The target is L-2-amino-thiazoline-4-carboxylic acid hydrolase from Methanobacterium.

Target sequence: MERDPQTIVLTGLVESIWDTLGEGWRAIWRQVGEDFYESMQEGGRDLSTPEACLNSVKEYFIKYGTLSDLTYELEDGEAIVKVEGCAFMPTVNYMDAHKIPEEYSCPYFNSCMVALEHATGNMYSWTRDKDEAGNCHAHIKRI

Starting minibinder sequence: HKLTKKEKVERIFLLSEELLKLVKKLKKAQDKYFRMKGNGDNNTAPVERRIERLIKKVARLFKRFFELFEEVPADAQ

Computed backbone of the complex, before any changes:
């Protein structure tokens, strides 16, 4: 019930950006994904194939402690990505409860999307949902 | 050395203030771009470059913000 200060501030920032920029905020979150991709590249992680990219995103965020697990299915130019133990889940739950649009800040799905774009040369987008356990999953599709 | 809870909150507050200032500047730059297009002024490259620069600055600060969070320990899952 009680939210920690980090969650309150993150939630307020995401909501304020949506209120101020509307659809323009998508470029910000895509760029966050680019910044994480750049960090993985600088760290020498394998980004050569779609599978290597998703494995690298998984290992990166688990190493930095924001995520417990990331699993994925790759098929015919699209990915289904599931995450568990997300440090940002209280913010996600608040935004869902208050009907704040889902096209927002998830660093995991934006990093996956951007990494897939670099590996394949195609453009991607993603939509988010929750499974029965309340964990987020994304359907990352080629545009 | 690992940050204390107080130090994390202080950094989050400072980052949020800087982020909100940059978002306000970004809104102004976007508004200027659309006014120029509406007035038929096609010399938009400078404001487009400013918009790009502001997006990169905001994204960099959000990356730092996300890096301050910690997961629930795996054995608590």
């Amino acid at each position: 019930m009680e939210r920690d200060p980090q969650t309150i501030v993150l939630t307020g920032l995401v909501e304020s950006i949506w209120d101020t920029l509307g659809e323009g905020w998508r470029a910000i979150w895509r760029q966050v994904g680019e910044d994480f991709y750049e960090s993985m590249q600088e760290g020498g992680r394998d980004l050569s194939t779609p599978e290597a990219c998703l494995n690298s995103v998984k290992e990166y965020f688990i190493k930095y402690g924001t995520l417990s697990d990331l699993t994925y299915e790759l098929e015919d130019g699209e990915a289904i990505v599931k995450v568990e133990g997300c440090a940002f889940m209280p913010t996600v739950n608040y935004m869902d409860a208050h009907k704040i649009p889902e096209e927002y800040s998830c660093p995991y799905f934006n990093s996956c999307m951007v990494a897939l774009e670099h590996a394949t040369g195609n453009m991607y987008s993603w939509t988010r949902d929750k499974d029965e356990a309340g964990n987020c999953h994304a359907h990352i599709k080629r545009i | 050395h690992k940050l204390t809870k107080k130090e994390k909150v202080e950094r989050i507050f400072l980052l949020s203030e800087e982020l909100l200032k940059l978002v306000k500047k970004l809104k102004k730059a976007q508004d200027k771009y659309f006014r120029m297009k509406g007035n038929g002024d096609n010399n938009t490259a400078p404001v487009e470059r400013r918009i790009e620069r502001l997006i990169k600055k905001v994204a960099r600060l959000f990356k730092r913000f996300f890096e301050l969070f910690e997961e629930v320990p795996a054995d608590a899952q």

All structures and binding outcomes below are computed predictions, not measurements.

## Trial 1

I55V, K63R and F69Y alter the binder's second helix. Ile55 contacts target Ala27, Ile28 and Gln31; Lys63 contacts target Asp35, Phe36 and Ser39; Phe69 contacts target Gln6, Leu10 and Phe88. With these substitutions, predicted binding goes down. The variant cannot be placed reliably, and no single substitution can be blamed.

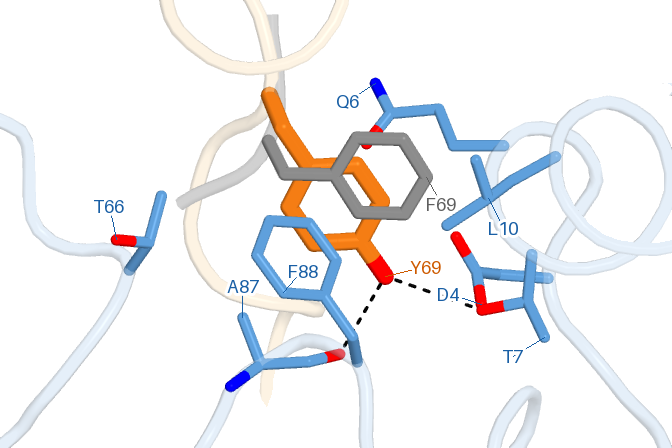
F69Y near target Gln6, Leu10 and Phe88, with the old side chain gray, the new one orange and target residues blue. These views use one predicted model apiece and draw its polar contacts as dashes; only those that persist from model to model count as bonds in the text.

## Trial 2

I55F enlarges the side chain lying against target Ala27, Ile28 and Gln31. Should it be adopted, the target is expected to be held more weakly. No dependable structure emerges, but a rigid ring may be too bulky beside this target helix.

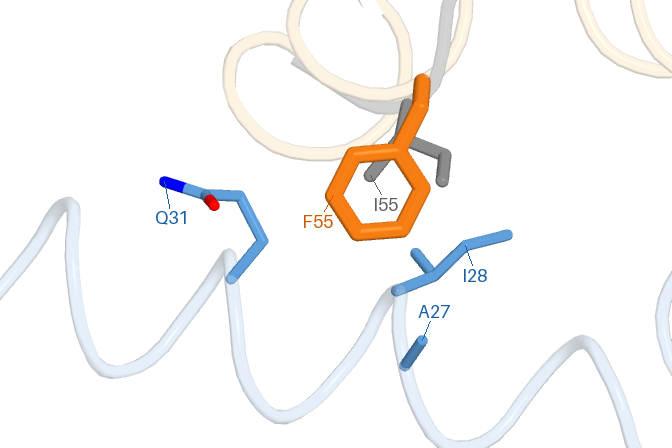
I55F beside target Ala27, Ile28 and Gln31.

## Trial 3

I55A trims the same residue, while E71D shortens a loop glutamate hydrogen-bonded to target Gly65 and Ser68. The pair greatly impairs predicted binding. Its placement is uncertain, though either shorter side chain could fall short of its partners. The starting design stands.

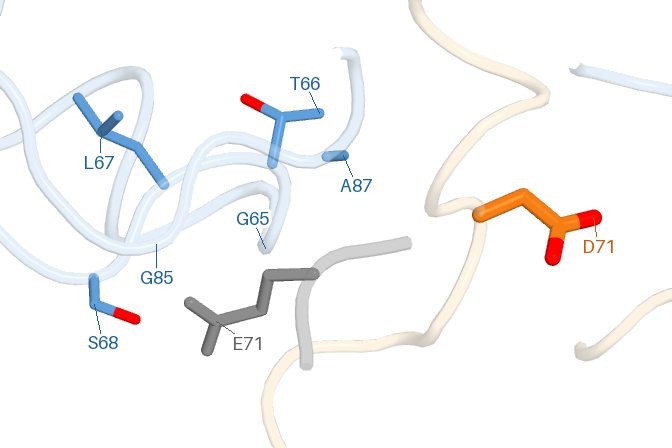
E71D, overlaid on the earlier design's pose, near target Gly65, Thr66 and Ser68.

## Trial 4

Consider V58I and E70M. Binder Val58 rests on target Ile28, and Glu70 only grazes target Gly65 and Ala87. Relative to the start, predicted affinity is raised, and both are carried forward. Ile58 keeps its predecessor's contact, while Met70 settles against target Phe36, Phe61, Tyr64 and Thr66. Flexible, nonpolar methionine plausibly suits this aromatic patch better than a carboxylate, although neither substitution is tested alone.

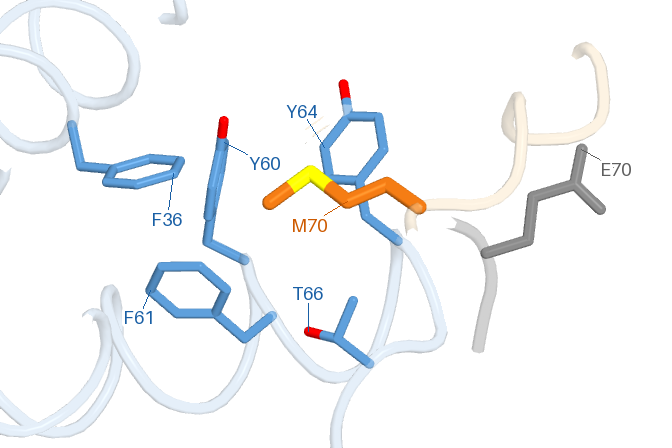
E70M near target Phe36, Phe61 and Tyr64, with the earlier binder overlaid on the variant's pose.

## Trial 5

L19I reshapes a first-helix residue touching target Leu13. The variant is predicted to associate more readily than the best design so far, and replaces it. Ile19 has the same partner, so the contacts leave the gain unexplained.

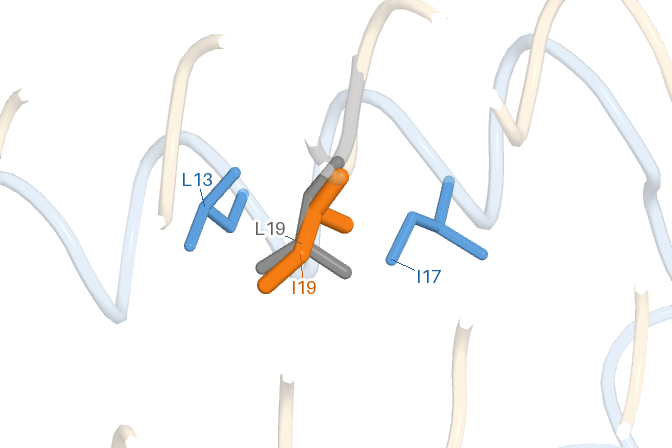
L19I beside target Leu13 and Ile17.

## Trial 6

F13I removes a binder ring that lies on target Val9. Predicted binding stays about level, and the substitution is not kept. Ile13 scarcely reaches that valine, suggesting the ring's contact contributes little.

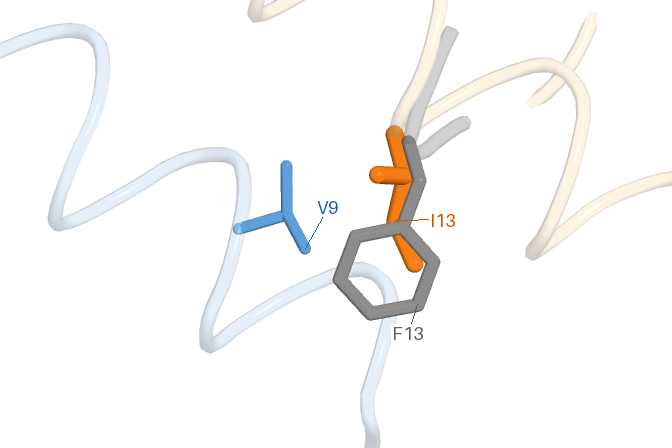
F13I beside target Val9.

## Trial 7

F69K puts a charge where phenylalanine meets target Gln6, Leu10 and Phe88. With it, the target is expected to be held about equally tightly, so Phe69 stays. Lys69 forms a salt bridge with target Asp4 and contacts target Gln6, Ala87 and Phe88. Its long hydrocarbon stem and charge pairing may together offset the missing ring.

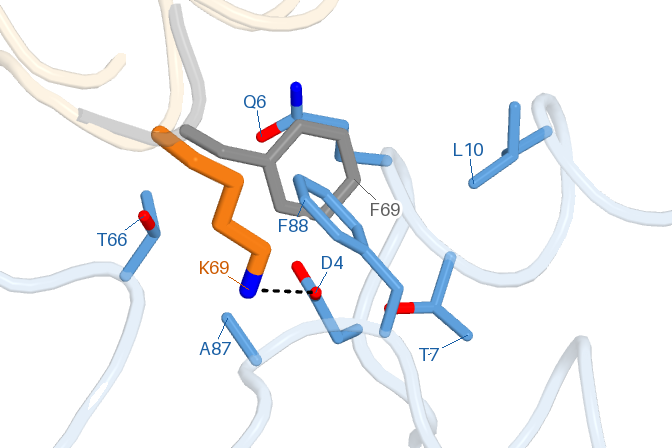
F69K near target Asp4, Gln6, Ala87 and Phe88.

## Trial 8

F13L, L20F and K27N change first-helix residues touching target Val9, Leu13 and Thr20, respectively. The combination impairs modelled binding and is dropped. Binder Leu13 nearly loses its contact, Phe20 meets target Ser16 instead of Leu13, and Asn27 keeps its partner. Reduced cover of the target's leucine may matter, but the effects cannot be separated.

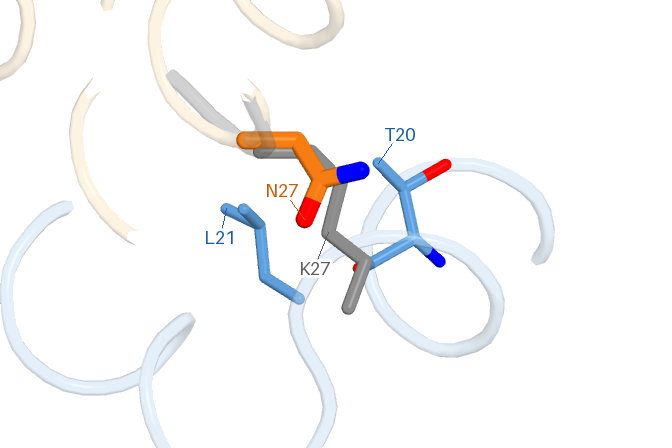
K27N beside target Thr20 and Leu21.

## Trial 9

Consider V23F, I55T and A59Q. Binder Val23 contacts target Ile17, Thr20 and Leu21; Ile55 contacts target Ala27 and Gln31; Ala59 contacts target Gln31 and Val32. Predicted affinity falls far below that of the best design so far. Without a trustworthy structure, crowding at binder positions 23 and 59 and lost hydrophobic contact at 55 remain conjectures.

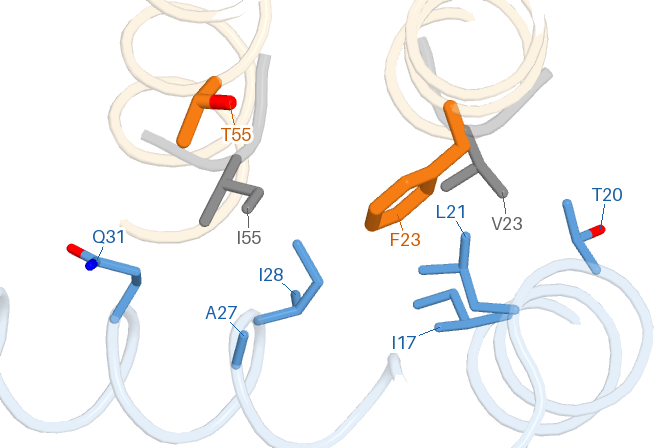
V23F and I55T near target Ile17, Thr20, Leu21, Ala27 and Gln31.

## Trial 10

I58M lengthens the binder side chain resting on target Ile28. This variant is predicted to associate far less readily, and Ile58 stays. Met58 keeps that contact and adds target Ile17, so touching more residues is no guarantee of improvement. The site may prefer a compact, branched shape.

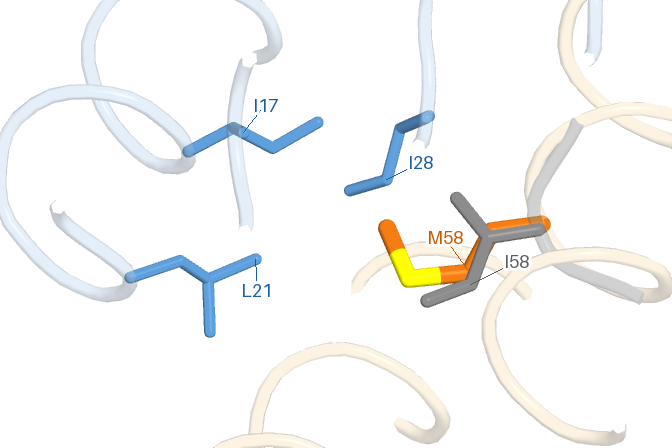
I58M among target Ile17, Leu21 and Ile28.

## Trial 11

V9F enlarges a binder residue with no steady target contact, and F65L shrinks one lying across target Val9, Leu10 and Leu13. Computed binding goes down, and neither is kept. Phe9 reaches target Pro5 and Val9, but Leu65 only brushes the two leucines, and binder Ile12 loses target Val9. The new peripheral contact may not repay the thinner central packing.

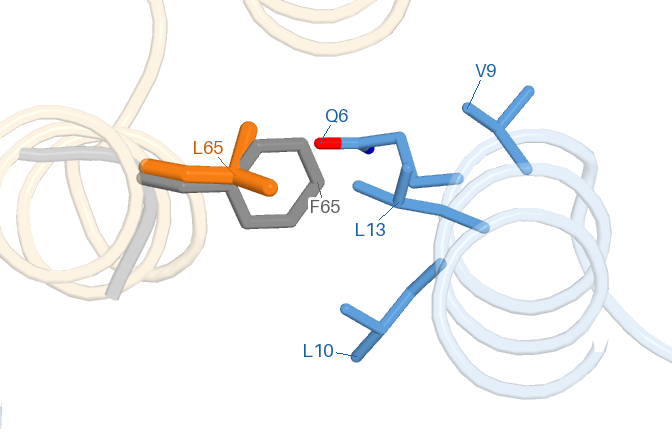
F65L beside target Val9, Leu10 and Leu13.

## Trial 12

F69W widens the ring touching target Gln6, Leu10 and Phe88. Were it adopted, the predicted hold on the target would be much the same, so Phe69 remains. Trp69 keeps those partners and adds target Thr7 and Thr66. The site appears to accommodate extra bulk without rewarding it.

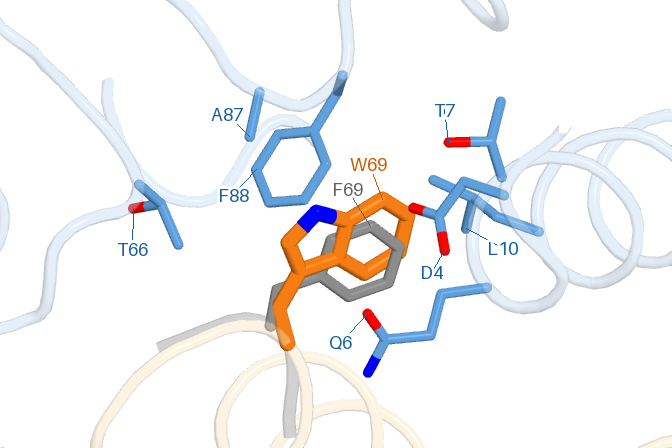
F69W near target Gln6, Thr7, Leu10, Thr66 and Phe88.

## Trial 13

I12T, F13I and F62A shrink three binder side chains. Ile12 contacts target Gln6 and Val9, Phe13 contacts target Val9, and Phe62 contacts target Leu10, Leu13, Ile17 and Trp29. The set improves predicted binding and is carried forward whole.

Thr12 hydrogen-bonds to target Gln6, Ile13 and Ala62 make only marginal contact, and binder Phe66 now meets target Trp29. Removing the ring at 62 may let neighboring residues seat better, or the new hydrogen bond may help. F13I was roughly neutral alone, but the other two are not isolated.

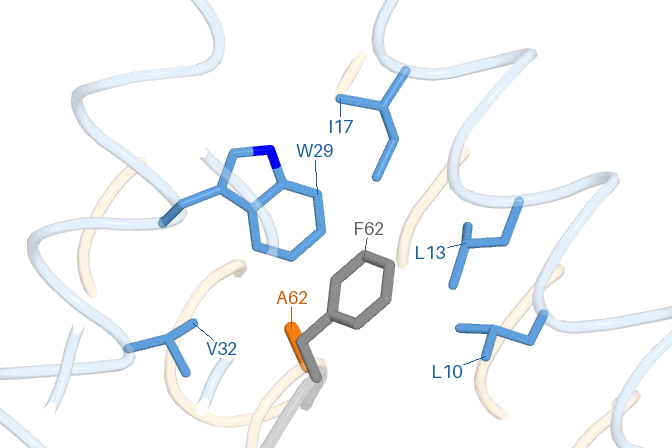
F62A near target Leu10, Leu13, Ile17, Trp29 and Val32.

## Trial 14

Consider Q30F and K63N. Binder Gln30 skims target Leu21, while Lys63 lies along target Asp35 and Phe36 and hydrogen-bonds to target Ser39. Relative to the best design so far, modelled affinity is lowered. Phe30 contacts target Leu21 and Gly24; Asn63 adds target Val32 but lacks the hydrogen bond. Losing lysine's reach, and its charge near an aspartate, is one possible cause.

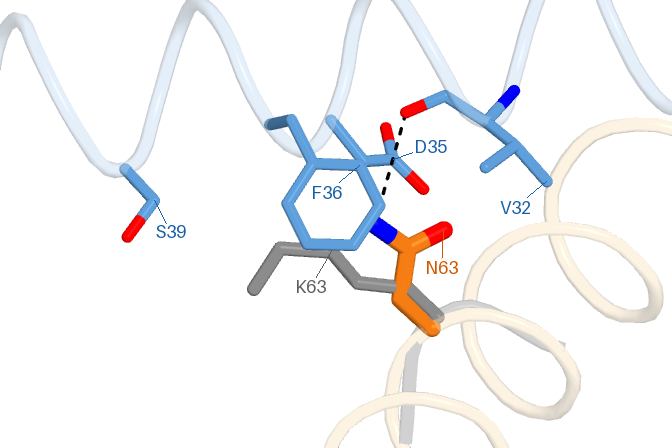
K63N beside target Val32, Asp35, Phe36 and Ser39.

## Trial 15

L68V shortens a binder residue that only grazes target Gln6. The variant is predicted to associate far more readily and becomes the best design so far. Val68 itself makes equally little contact. Elsewhere, binder Glu67 gains target Phe36 and a hydrogen bond to target Tyr64, binder Ile13 gains target Val9, and binder Thr12 loses its contacts. The benefit may therefore be indirect, arising from how the helices sit.

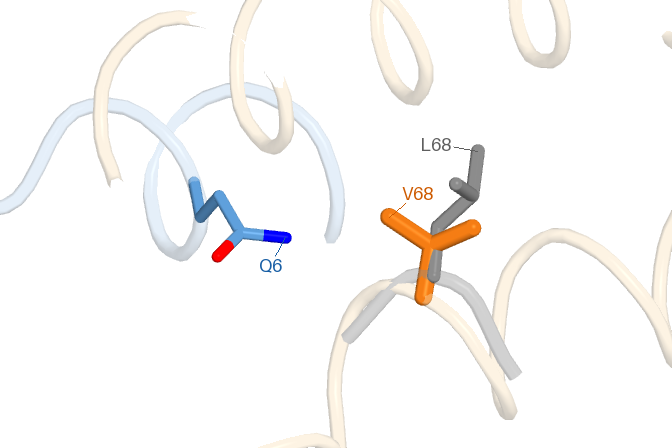
L68V beside target Gln6.

## Trial 16

F69Y, now alone, adds a hydroxyl to the ring contacting target Gln6, Thr7, Leu10, Ala87 and Phe88. Predicted binding stays roughly put, and Phe69 is retained. Tyr69 hydrogen-bonds to target Thr7 and the backbone of target Ala87, which perhaps only repays the cost of taking the hydroxyl out of water.

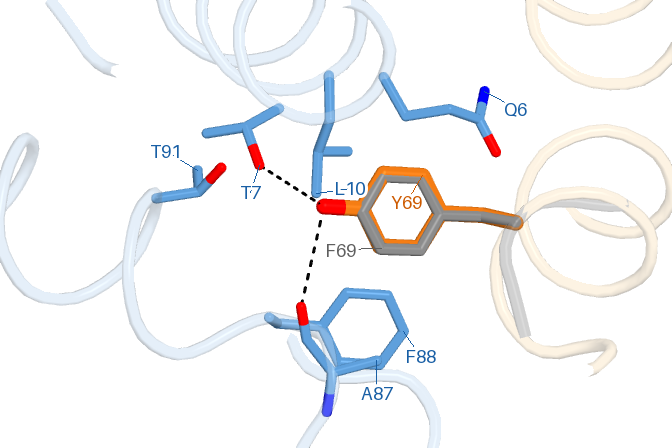
F69Y near target Thr7, Leu10, Ala87 and Phe88.

## Trial 17

K8I replaces a lysine hydrogen-bonded to target Gln6, and F69S removes the ring just described. Should both be adopted, the target is expected to be held more weakly, so neither is kept. Ile8 touches the glutamine without hydrogen-bonding, and Ser69 retains only target Phe88. Either loss could contribute.

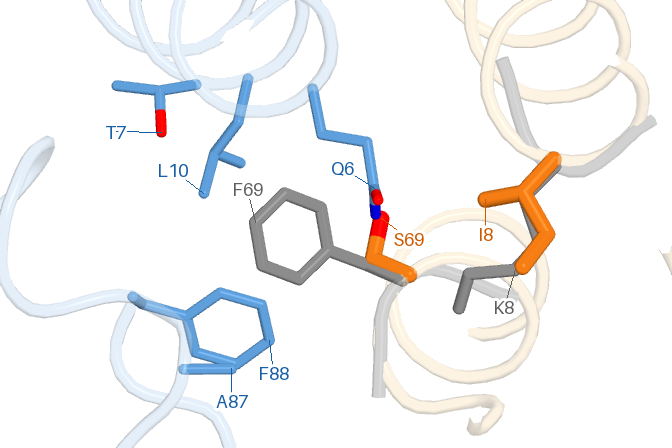
F69S and K8I near target Gln6, Leu10 and Phe88.

## Trial 18

K8L changes only the lysine bonded to target Gln6. It impairs predicted binding, and Lys8 stays. Leu8 hardly reaches the glutamine, and binder Glu67 loses target Tyr64. New polar contacts from binder Lys5 and Thr12 apparently fail to compensate, suggesting that position 8 benefits from a long hydrogen-bond donor.

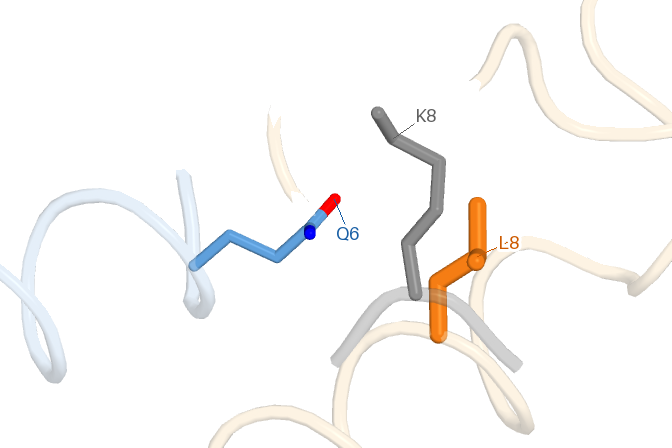
K8L beside target Gln6.

## Trial 19

Consider V68S, at the valine that brushes target Gln6. Relative to the best design so far, computed affinity is sharply lowered. Ser68 hydrogen-bonds to that glutamine, but binder Ile13 loses target Val9, and binder Met70 loses target Tyr108 and its backbone bond to target Thr66. Since valine also outranks leucine, a small, branched, nonpolar residue may best position this helix end.

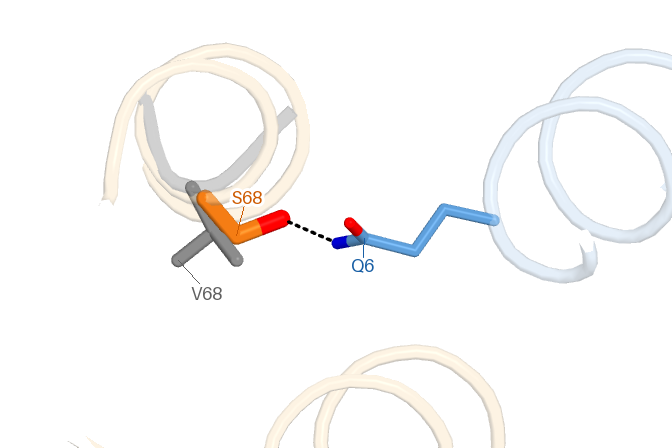
V68S beside target Gln6.

## What the predictions favor

The best design overall comes from trial 15. It carries I12T, F13I, L19I, V58I, F62A, L68V and E70M, and is predicted to bind far better than the start, with a confidently modelled interface.

Final sequence: HKLTKKEKVERTILLSEEILKLVKKLKKAQDKYFRMKGNGDNNTAPVERRIERLIKKIARLAKRFFEVFMEVPADAQ

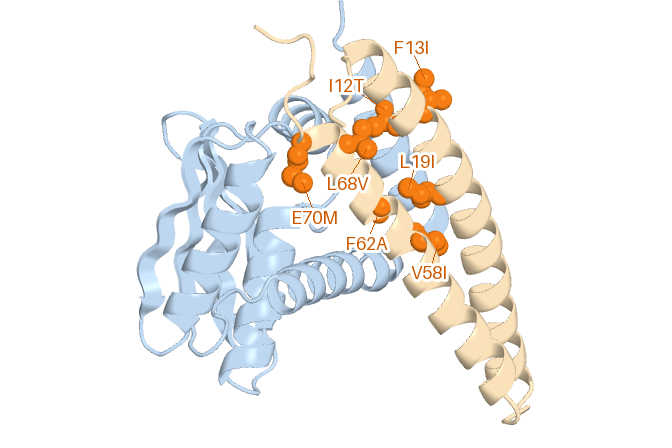
The final complex, with the target pale blue, the binder pale orange and side chains that differ from the start as orange spheres.

The predictions favor a largely hydrophobic face across both binder helices. Ile19, Leu20, Val23 and Leu26 cover the target helix from Leu13 to Leu21. Binder Ile55 and Ile58 supply branched side chains near target Ala27, Ile28 and Gln31. Binder Phe65 covers target Val9, Leu10 and Leu13, Phe66 meets target Trp29 and Phe88, and Met70 reaches the aromatic patch around target Phe61 and Tyr64. Binder Lys8, Lys63 and Glu67 add hydrogen bonds to target Gln6, Ser39 and Tyr64, respectively.

In the binder, valine is strongly favored at 68, alanine is accommodated at 62, and position 69 accepts aromatic residues or lysine about equally. The predictions argue against phenylalanine at 55, methionine at 58, serine at 68 and leucine at 8. Shrinking positions 55, 63, 65 or 69 also looks unfavorable, though only combined substitutions support this. Added contacts or hydrogen bonds alone do not reliably improve predicted binding.